Scientist: The target is the protein FliT from Andreprevotia, possibly just one domain of it, and the binder is a nanobody of 118 residues. Both chains are numbered sequentially.

Target: MAVPDVSIIVQAMHALAARFNEAVSRGDWQAVFDAMPQWQVLQGQLRDIDWQAMAPAQRDALAQSLRNLQTLVDGLAEHAEAWRPELAALLQGSTTSSKLQQAYR

Starting design: QVQLQESGGGLVQAGGSLRLSCAASGYTVRDAFNGWYRQAPGKEREFVAAIFFDDYTDYADSVKGRFTISRDNAKNTVYLQMNSLKPEDTAVYYCAAILLSGSGGSYWGQGTQVTVSS

Computed backbone of the complex, before any changes:
């Protein structure tokens, strides 16, 4: 039973971020906006990560996945700022950055 | 109580097809992110396919064009249709769900074995 539940949440967010990047490359910001409720639910579930309960290898793998996700989110948010600043704020929600800080404090 | 029960695994020749089912109870598959993952012996569990509650689907590159995820909301069941199977698809396949309510959490099934012989 080694895989923590939160790993599928992070993977789902990666999939959604990839979907957002594809939509933005077509100029289809409405597709990003329409899927934002899913993004917000997934972000909310990340705040339940218990880093102290994880094995070190699992923690390192998850932290790396979160760093990759943060990079995608930052790029999306930078472009969203020009279109609709409120969307940029929703994308960045501080959840990914906050979880990385928790992992290494 | 949330439960996910996989079925439909088995032994099949390379090039063949299988359809996996994931019968869900304790939540409604329409209101969840549902996915399939697999784990081969000695390897880490890896993503296979996912269906979002708005029916958007995503697939690992290694299975695109061969596998199809779907769900039947009336039967509360998620499916993985696997075509053109290869020996490297041999693994235990797990369904997983992320419930969209703020208290929902995430859940795994117990897995079903798929073995593809050459």
């Amino acid at each position: 039973m080694a895989v923590p539940d939160v790993s599928i949440i992070v993977q789902a967010m990666h999939a959604l971020a990839a979907r957002f990047n594809e939509a933005v490359s077509r100029g289809d910001w409405q597709a990003v906006f329409d899927a934002m409720p899913q993004w917000q639910v997934l972000q909310g579930q990340l705040r339940d990560i218990d880093w102290q309960a994880m094995a070190p290898a699992q923690r390192d793998a998850l932290a790396q996945s979160l760093r990759n996700l943060q990079t995608l989110v930052d790029g999306l948010a930078e472009h969203a700022e020009a279109w609709r600043p409120e969307l940029a704020a929703l994308l960045q929600g501080s959840t990914t950055s906050s979880k990385l800080q928790q992992a290494y404090r | 109580q949330v439960q996910l029960q996989e079925s439909g695994g088995g032994l099949v020749q390379a090039g063949g097809s299988l359809r996996l089912s994931c019968a869900a109870s304790g939540y409604t598959v329409r209101d969840a992110f549902n996915g399939w993952y697999r784990q081969a012996p000695g390897k880490e569990r890896e993503f296979v396919a996912a269906i979002f509650f708005d029916d958007y689907t995503d697939y690992a590159d290694s299975v695109k064009g061969r596998f199809t995820i779907s769900r039947d909301n009336a039967k509360n069941t998620v499916y993985l249709q696997m075509n053109s199977l290869k020996p490297e698809d041999t693994a235990v396949y797990y369904c997983a769900a992320i419930l969209l309510s703020g208290s929902g959490g995430s859940y795994w099934g117990q897995g079903t074995q798929v073995t593809v012989s050459s």

What is the site like?

Colleague: It is helical, running along the target's Pro4 to Glu22 and Gln38 to Gln45, and mixes nonpolar side chains with polar and charged ones. Nothing here is measured in a lab: the structures are computed, and each effect is judged from a model's prediction of the interface.

Scientist: Take the binder's Asp54 to Gln and Asp58 to His in CDR2, with Leu99 to Pro in CDR3. I claim this variant binds about as well as the start. True or false?

Colleague: False; predicted binding is far worse. Asp54 had a salt bridge to the target's Arg19 and a hydrogen bond to Gln38, Asp58 grazed Ala15, and Leu99's backbone hydrogen-bonded to Gln45. The variant has no reliable placement, so I can only suspect the lost charge or proline's backbone constraints. The start remains the working design.

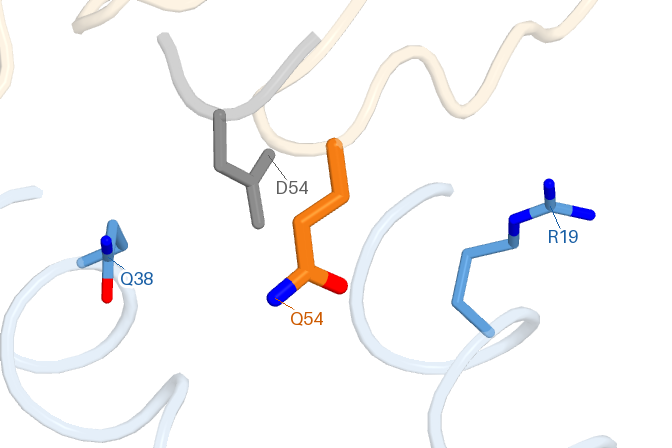
Asp54 to Gln near the target's Arg19 and Gln38, with the old side chain gray, the new one orange and target residues blue. The close-ups each come from a single predicted structure, whose polar contacts are dashed; the text follows the consensus of the predictions, so the two can differ.

Scientist: If Phe52 in CDR2 became Tyr, and Leu99 became Phe, would binding suffer?

Colleague: Yes, severely, the prediction says. Phe52 lay against the target's Ala15, Leu16 and Gln38, where an added hydroxyl might be hard to accommodate. But the model again cannot settle on a complex, so neither mutation can be singled out, and neither is kept.

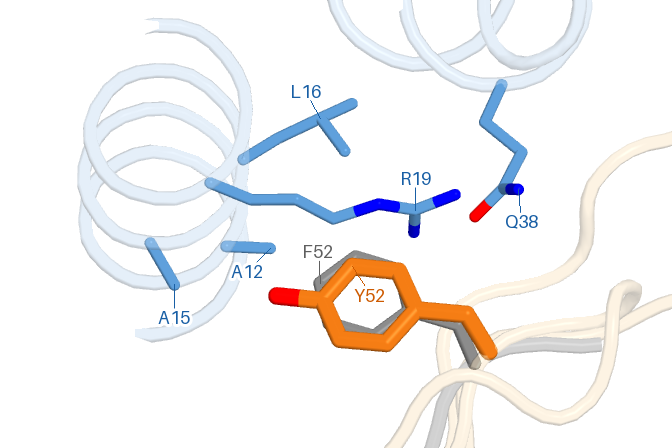
Phe52 to Tyr beside the target's Ala15, Leu16 and Gln38.

Scientist: Does a variant with Phe33 to Tyr in CDR1 and Phe52 to Leu hold on more tightly?

Colleague: Seemingly yes; predicted binding improves. Tyr33 keeps the contact with the target's Ala12 and adds Ile8. Leu52 still covers Ala15 and Leu16 but leaves Gln38. Elsewhere, the binder's Phe53 reaches Leu16, Tyr56 reaches Glu22 and Trp108 hydrogen-bonds to Asp5, while Asp54 loses its bond to Gln38 and Leu100 leaves Val41. The smaller leucine may let the binder settle differently, though the credit belongs to the pair. Both enter the working design.

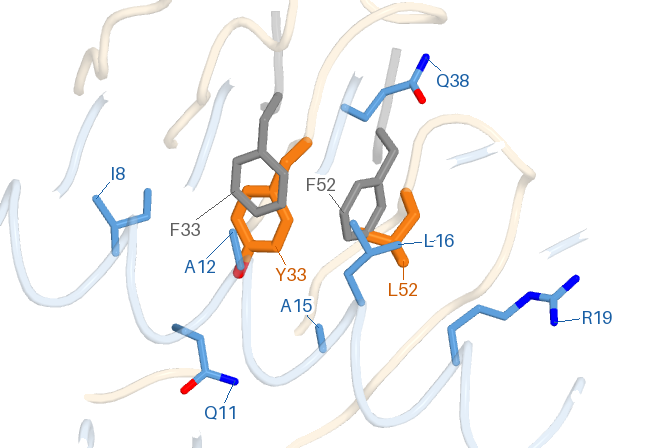
Phe52 to Leu and Phe33 to Tyr near the target's Ile8, Ala12, Ala15 and Leu16.

Scientist: Good or bad for binding: Leu99 to Glu?

Colleague: Neither, as modelled. Both side chains only brush the target's Val41 and Gln45, so the charge probably stays exposed to water. A backbone hydrogen bond from the binder's Gly105 to Gln45 disappears without evident cost. Leu99 stays.

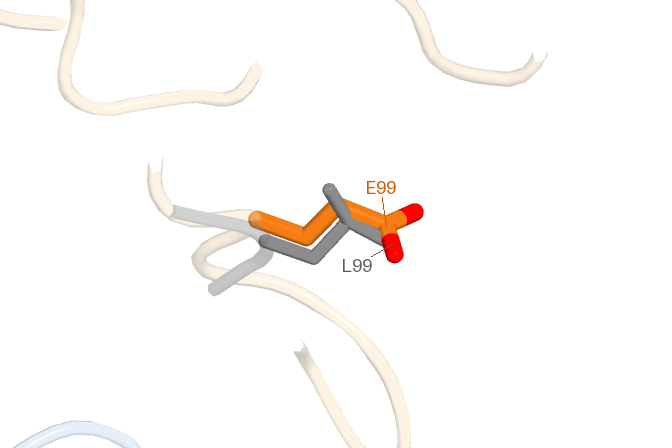
Leu99 to Glu, with no target residue near enough to draw.

Scientist: I claim that Ser106 to Pro, in CDR3, leaves binding about equal. True or false?

Colleague: False; the variant is predicted to bind better. Serine hydrogen-bonded to the target's Asp5, whereas proline rests against Asp5, Ile8 and Ile9. Its nonpolar ring likely suits the isoleucines and may stiffen the loop, outweighing the loss of that bond and of Gly105's bond to Gln45. Pro106 joins the working design.

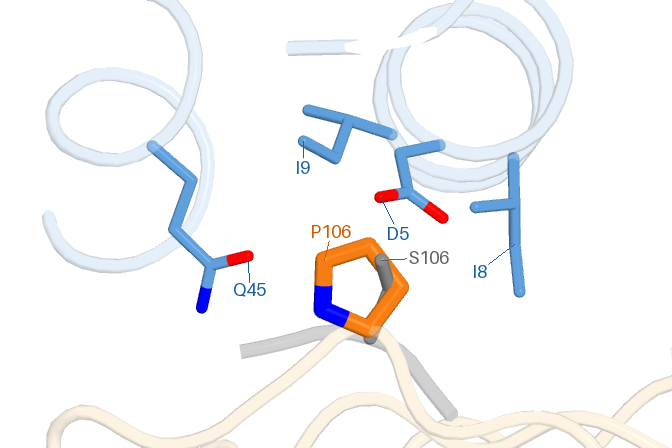
Ser106 to Pro beside the target's Asp5, Ile8 and Ile9.

Scientist: If Asp55 in CDR2 became Gly, would binding suffer?

Colleague: No, it is expected to hold steady. Neither residue makes lasting contact with the target, which probably explains the indifference. Asp55 is retained.

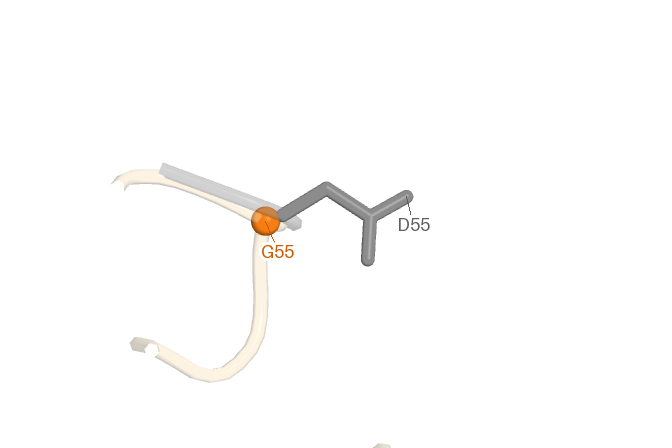
Asp55 to Gly, with no target residue within drawing range.

Scientist: Does Tyr56 to Phe, also in CDR2, give a tighter hold?

Colleague: Seemingly not; the predicted grip stays similar. Either ring lies against the target's Ala18, Arg19 and Glu22, suggesting that the hydroxyl adds little. The working design keeps Tyr56.

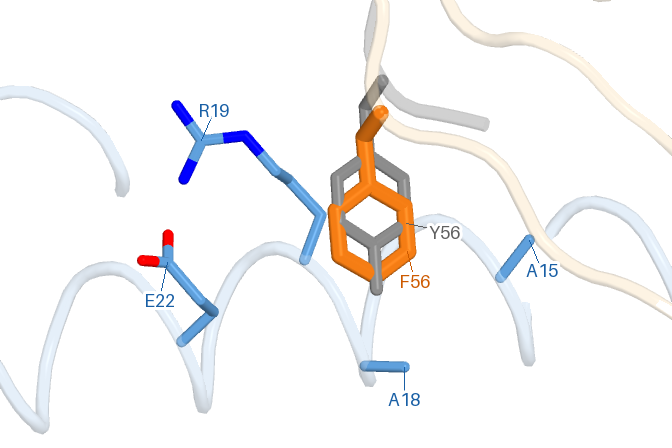
Tyr56 to Phe alongside the target's Ala18, Arg19 and Glu22.

Scientist: Good or bad: Leu99 to Phe with Gly105 to Glu, both in CDR3?

Colleague: Neither, by the prediction. Phe99 loses leucine's faint contacts, and Glu105 skims the target's Gln45, where glycine had no regular contact. New hydrogen bonds from the binder's Asp58 to Gln11 and Ser103's backbone to Gln45 bring no net gain, so neither mutation is adopted. Since Phe99 is tolerated here, Tyr52 looks the likelier culprit earlier, although the surrounding sequence differs.

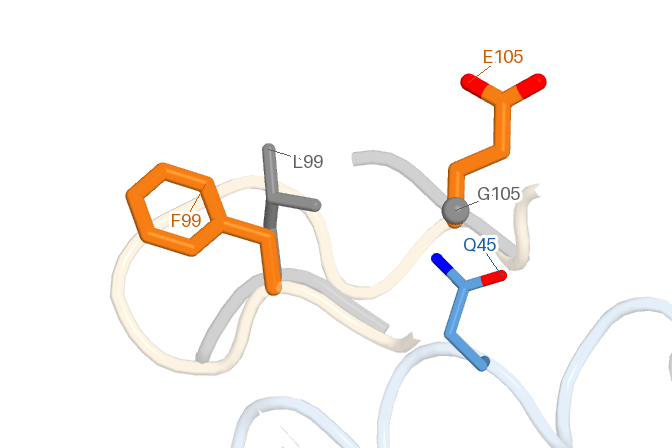
Leu99 to Phe and Gly105 to Glu, shown with the target's Gln45.

Scientist: Consider Phe53 to Ala, Asp54 to Arg and Tyr56 to Arg, all in CDR2. I claim binding stays about equal. True or false?

Colleague: False; it is predicted to be much worse. Phe53 touched the target's Leu16 and Gln38, while Asp54 and Tyr56 both engaged Arg19. No trustworthy complex emerges, but two new positive charges near Arg19 could plausibly repel it. The working design stands.

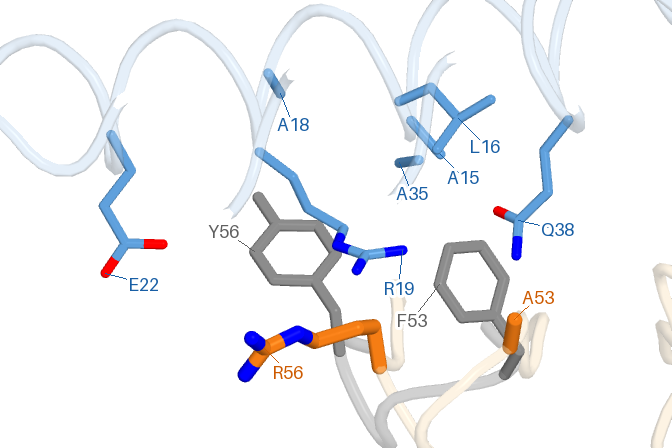
Tyr56 to Arg and Phe53 to Ala near the target's Leu16, Arg19, Glu22 and Gln38.

Scientist: If Ile98 became His and Pro106 became Asn, both in CDR3, would binding suffer?

Colleague: Yes, heavily, in the model. His98 keeps the target's Ile8 and Ile9 but trades Leu42 for a hydrogen bond to Gln45. Asn106 still touches Asp5 and Ile8 and bonds to Asp5's backbone, but loses Ile9. I infer that hydrogen bonds poorly replace nonpolar packing on this greasy patch. Both mutations are dropped.

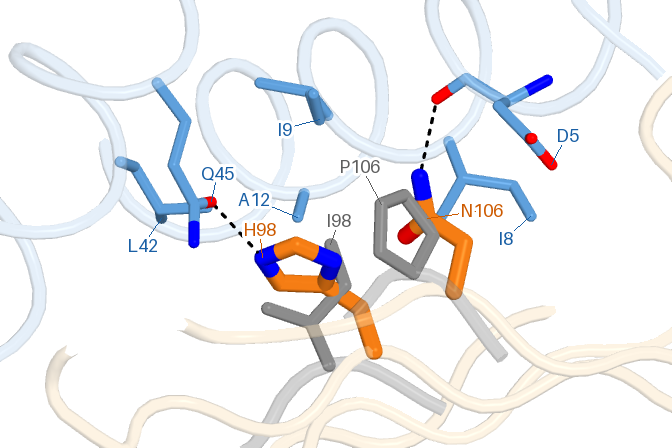
Ile98 to His and Pro106 to Asn around the target's Asp5, Ile8, Ile9, Leu42 and Gln45.

Scientist: Does a variant with Tyr33 to Asn, Asp54 to Glu and Tyr56 to Trp hold on more tightly?

Colleague: Seemingly not; its predicted grip loosens sharply. Asn33 loses the target's Ile8 and only grazes Ala12 and Leu42. Glu54 preserves the salt bridge to Arg19, but Trp56 touches Arg19 without Ala18 or Glu22. The binder's Leu52, Phe53 and Leu100 also lose contacts. Keeping the bridge apparently cannot offset so much lost packing, and nothing carries forward.

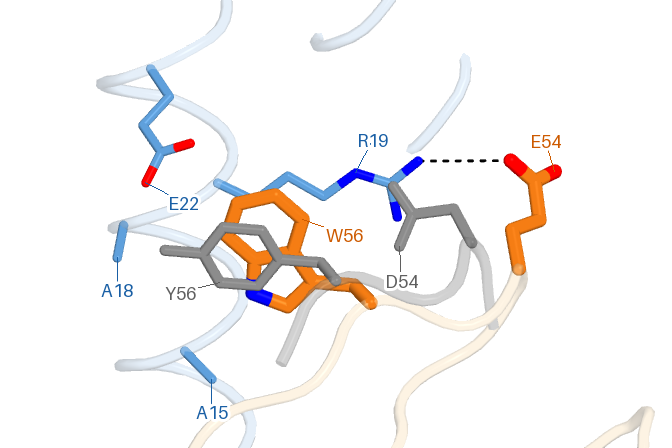
Tyr56 to Trp and Asp54 to Glu near the target's Ala18, Arg19 and Glu22.

Scientist: Good or bad: Leu52 to Gly with Tyr56 to Glu?

Colleague: Bad, with a large predicted loss. Glycine gives up leucine's contacts with the target's Ala15, Leu16 and Arg19. Glu56 gains a salt bridge to Arg19 but loses Ala18 and Glu22. An extra charge pair probably cannot replace two side chains covering the helix, so the working design is unchanged.

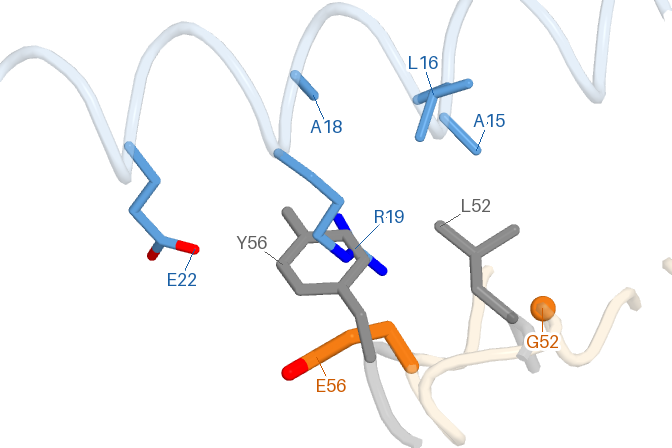
Tyr56 to Glu and Leu52 to Gly facing the target's Ala15, Leu16, Ala18, Arg19 and Glu22.

Scientist: I claim that Tyr56 to Phe, Ile98 to Thr and Pro106 to Asp together leave binding about equal. True or false?

Colleague: False; the variant is predicted to bind worse. Phe56 keeps its contacts and was neutral alone, which points to the CDR3 pair. Thr98 loses the target's Ile9 and merely skims Ile8, Leu42 and Gln45. Asp106 retains only Ile8 and may repel Asp5. The binder's Trp108 also loses Pro4 and its bond to Asp5. None is kept.

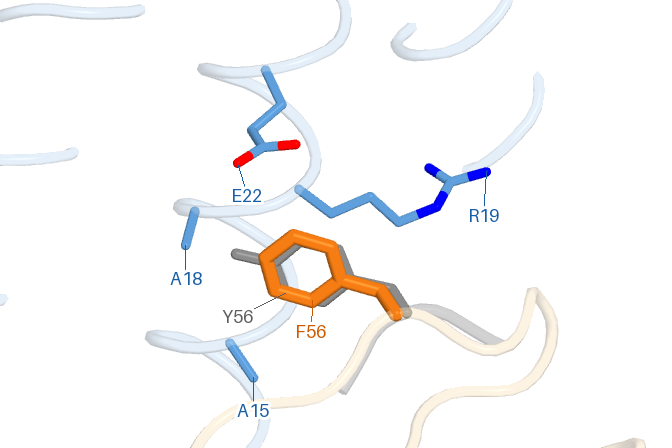
Tyr56 to Phe next to the target's Ala18, Arg19 and Glu22.

Scientist: If Phe53 became Pro, Tyr56 became Phe and Leu99 became Ser, would binding suffer?

Colleague: No, predicted binding actually improves. Pro53 leaves the target's Leu16 and only brushes Gln38, Phe56 holds Ala18 and Arg19 but not Glu22, and Ser99 just grazes Val41. The binder's Gly105 regains its backbone bond to Gln45, yet the contacts hardly explain the gain. Proline might favor a useful loop shape, but that is a guess. All three enter the working design.

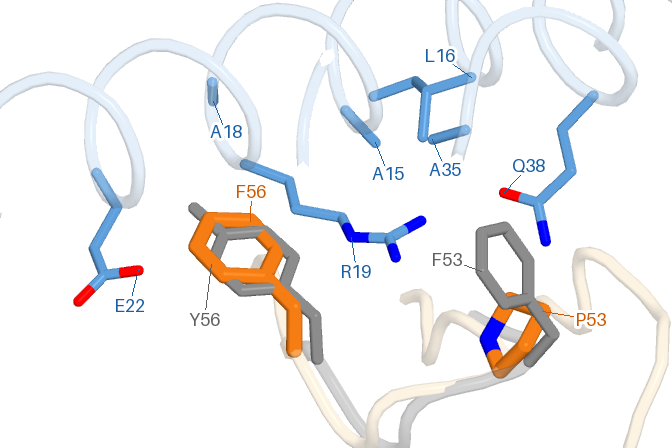
Tyr56 to Phe and Phe53 to Pro near the target's Leu16, Ala18, Arg19, Glu22 and Gln38.

Scientist: Does a variant with Tyr33 to Val, Asp54 to Arg and, in CDR3, Ala96 to Val hold on more tightly?

Colleague: Seemingly not; its modelled grip is far weaker. Val33 still meets the target's Ile8 and Ala12, and Val96 touches Ile8 more fully than alanine did. But Arg54 forfeits the salt bridge to Arg19 and only grazes Asp34. Although the binder's Tyr37 gains hydrogen bonds, Leu52 loses Arg19, Pro106 loses Ile9 and Trp108 loses Ile8. The charge reversal is a likely contributor, though it is not isolated. The working design stands.

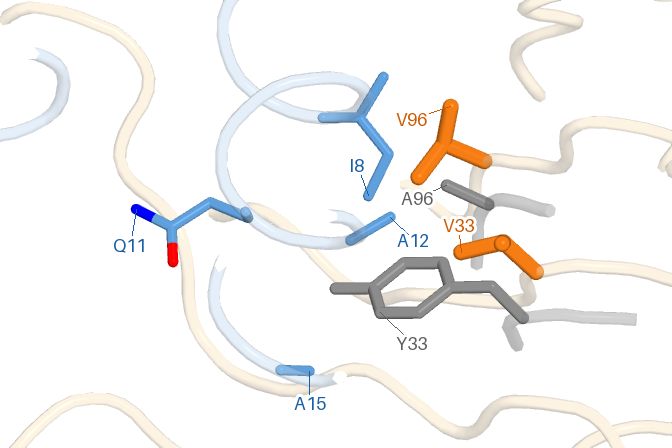
Tyr33 to Val and Ala96 to Val beside the target's Ile8 and Ala12.

Scientist: Good or bad: Asp58 to Glu?

Colleague: Neither, in the prediction. Aspartate skimmed the target's Gln11, His14 and Ala15, while the longer glutamate hydrogen-bonds to His14 and rests on Ala15. An exposed bond may gain little over bonding to water. Asp58 stays.

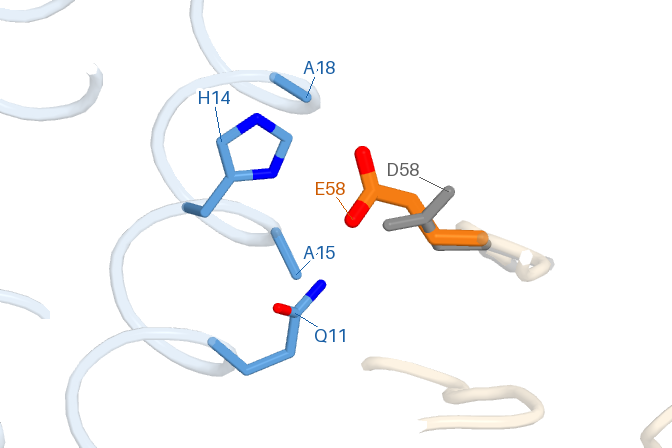
Asp58 to Glu near the target's Gln11, His14 and Ala15.

Scientist: Which design comes out best overall?

Colleague: The one carrying Tyr33, Leu52, Pro53, Phe56, Ser99 and Pro106. It is predicted to bind far better than the start, with moderate confidence in its interface.

Final design: QVQLQESGGGLVQAGGSLRLSCAASGYTVRDAYNGWYRQAPGKEREFVAAILPDDFTDYADSVKGRFTISRDNAKNTVYLQMNSLKPEDTAVYYCAAISLSGSGGPYWGQGTQVTVSS

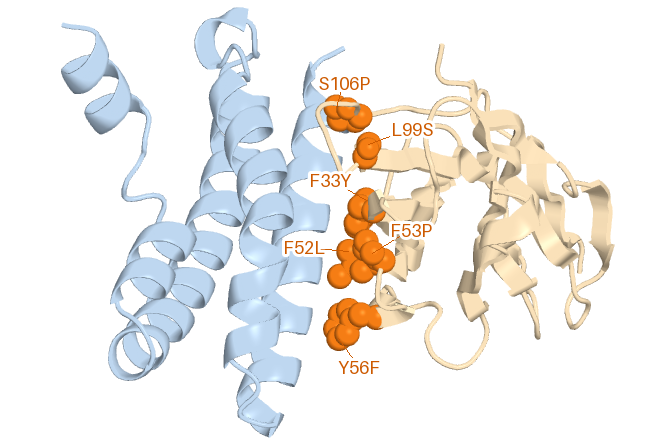
The whole final complex, with the target pale blue, the binder pale orange and the side chains that differ from the start as orange spheres.

Scientist: So what does this target want from a binder?

Colleague: The predictions favor nonpolar cover for its Ile8, Ile9 and Leu42, supplied by the binder's Ile98 and Pro106, with Tyr33, Leu100 and the framework's Tyr37 and Trp108 around them. Farther along the helix, they favor Leu52 over the target's Ala15 and Leu16, Phe or Tyr at binder position 56 against Ala18 and Arg19, and Asp54 paired with Arg19. Binder positions 55, 58 and 99 tolerate some change, and Pro53 works without much contact.

They argue against positive charge near the target's Arg19, stripping the side chain from binder position 52, and replacing Ile98 and Pro106 with polar residues, although those warnings come from combined mutations. Added hydrogen bonds and salt bridges do not appear to make up for lost packing.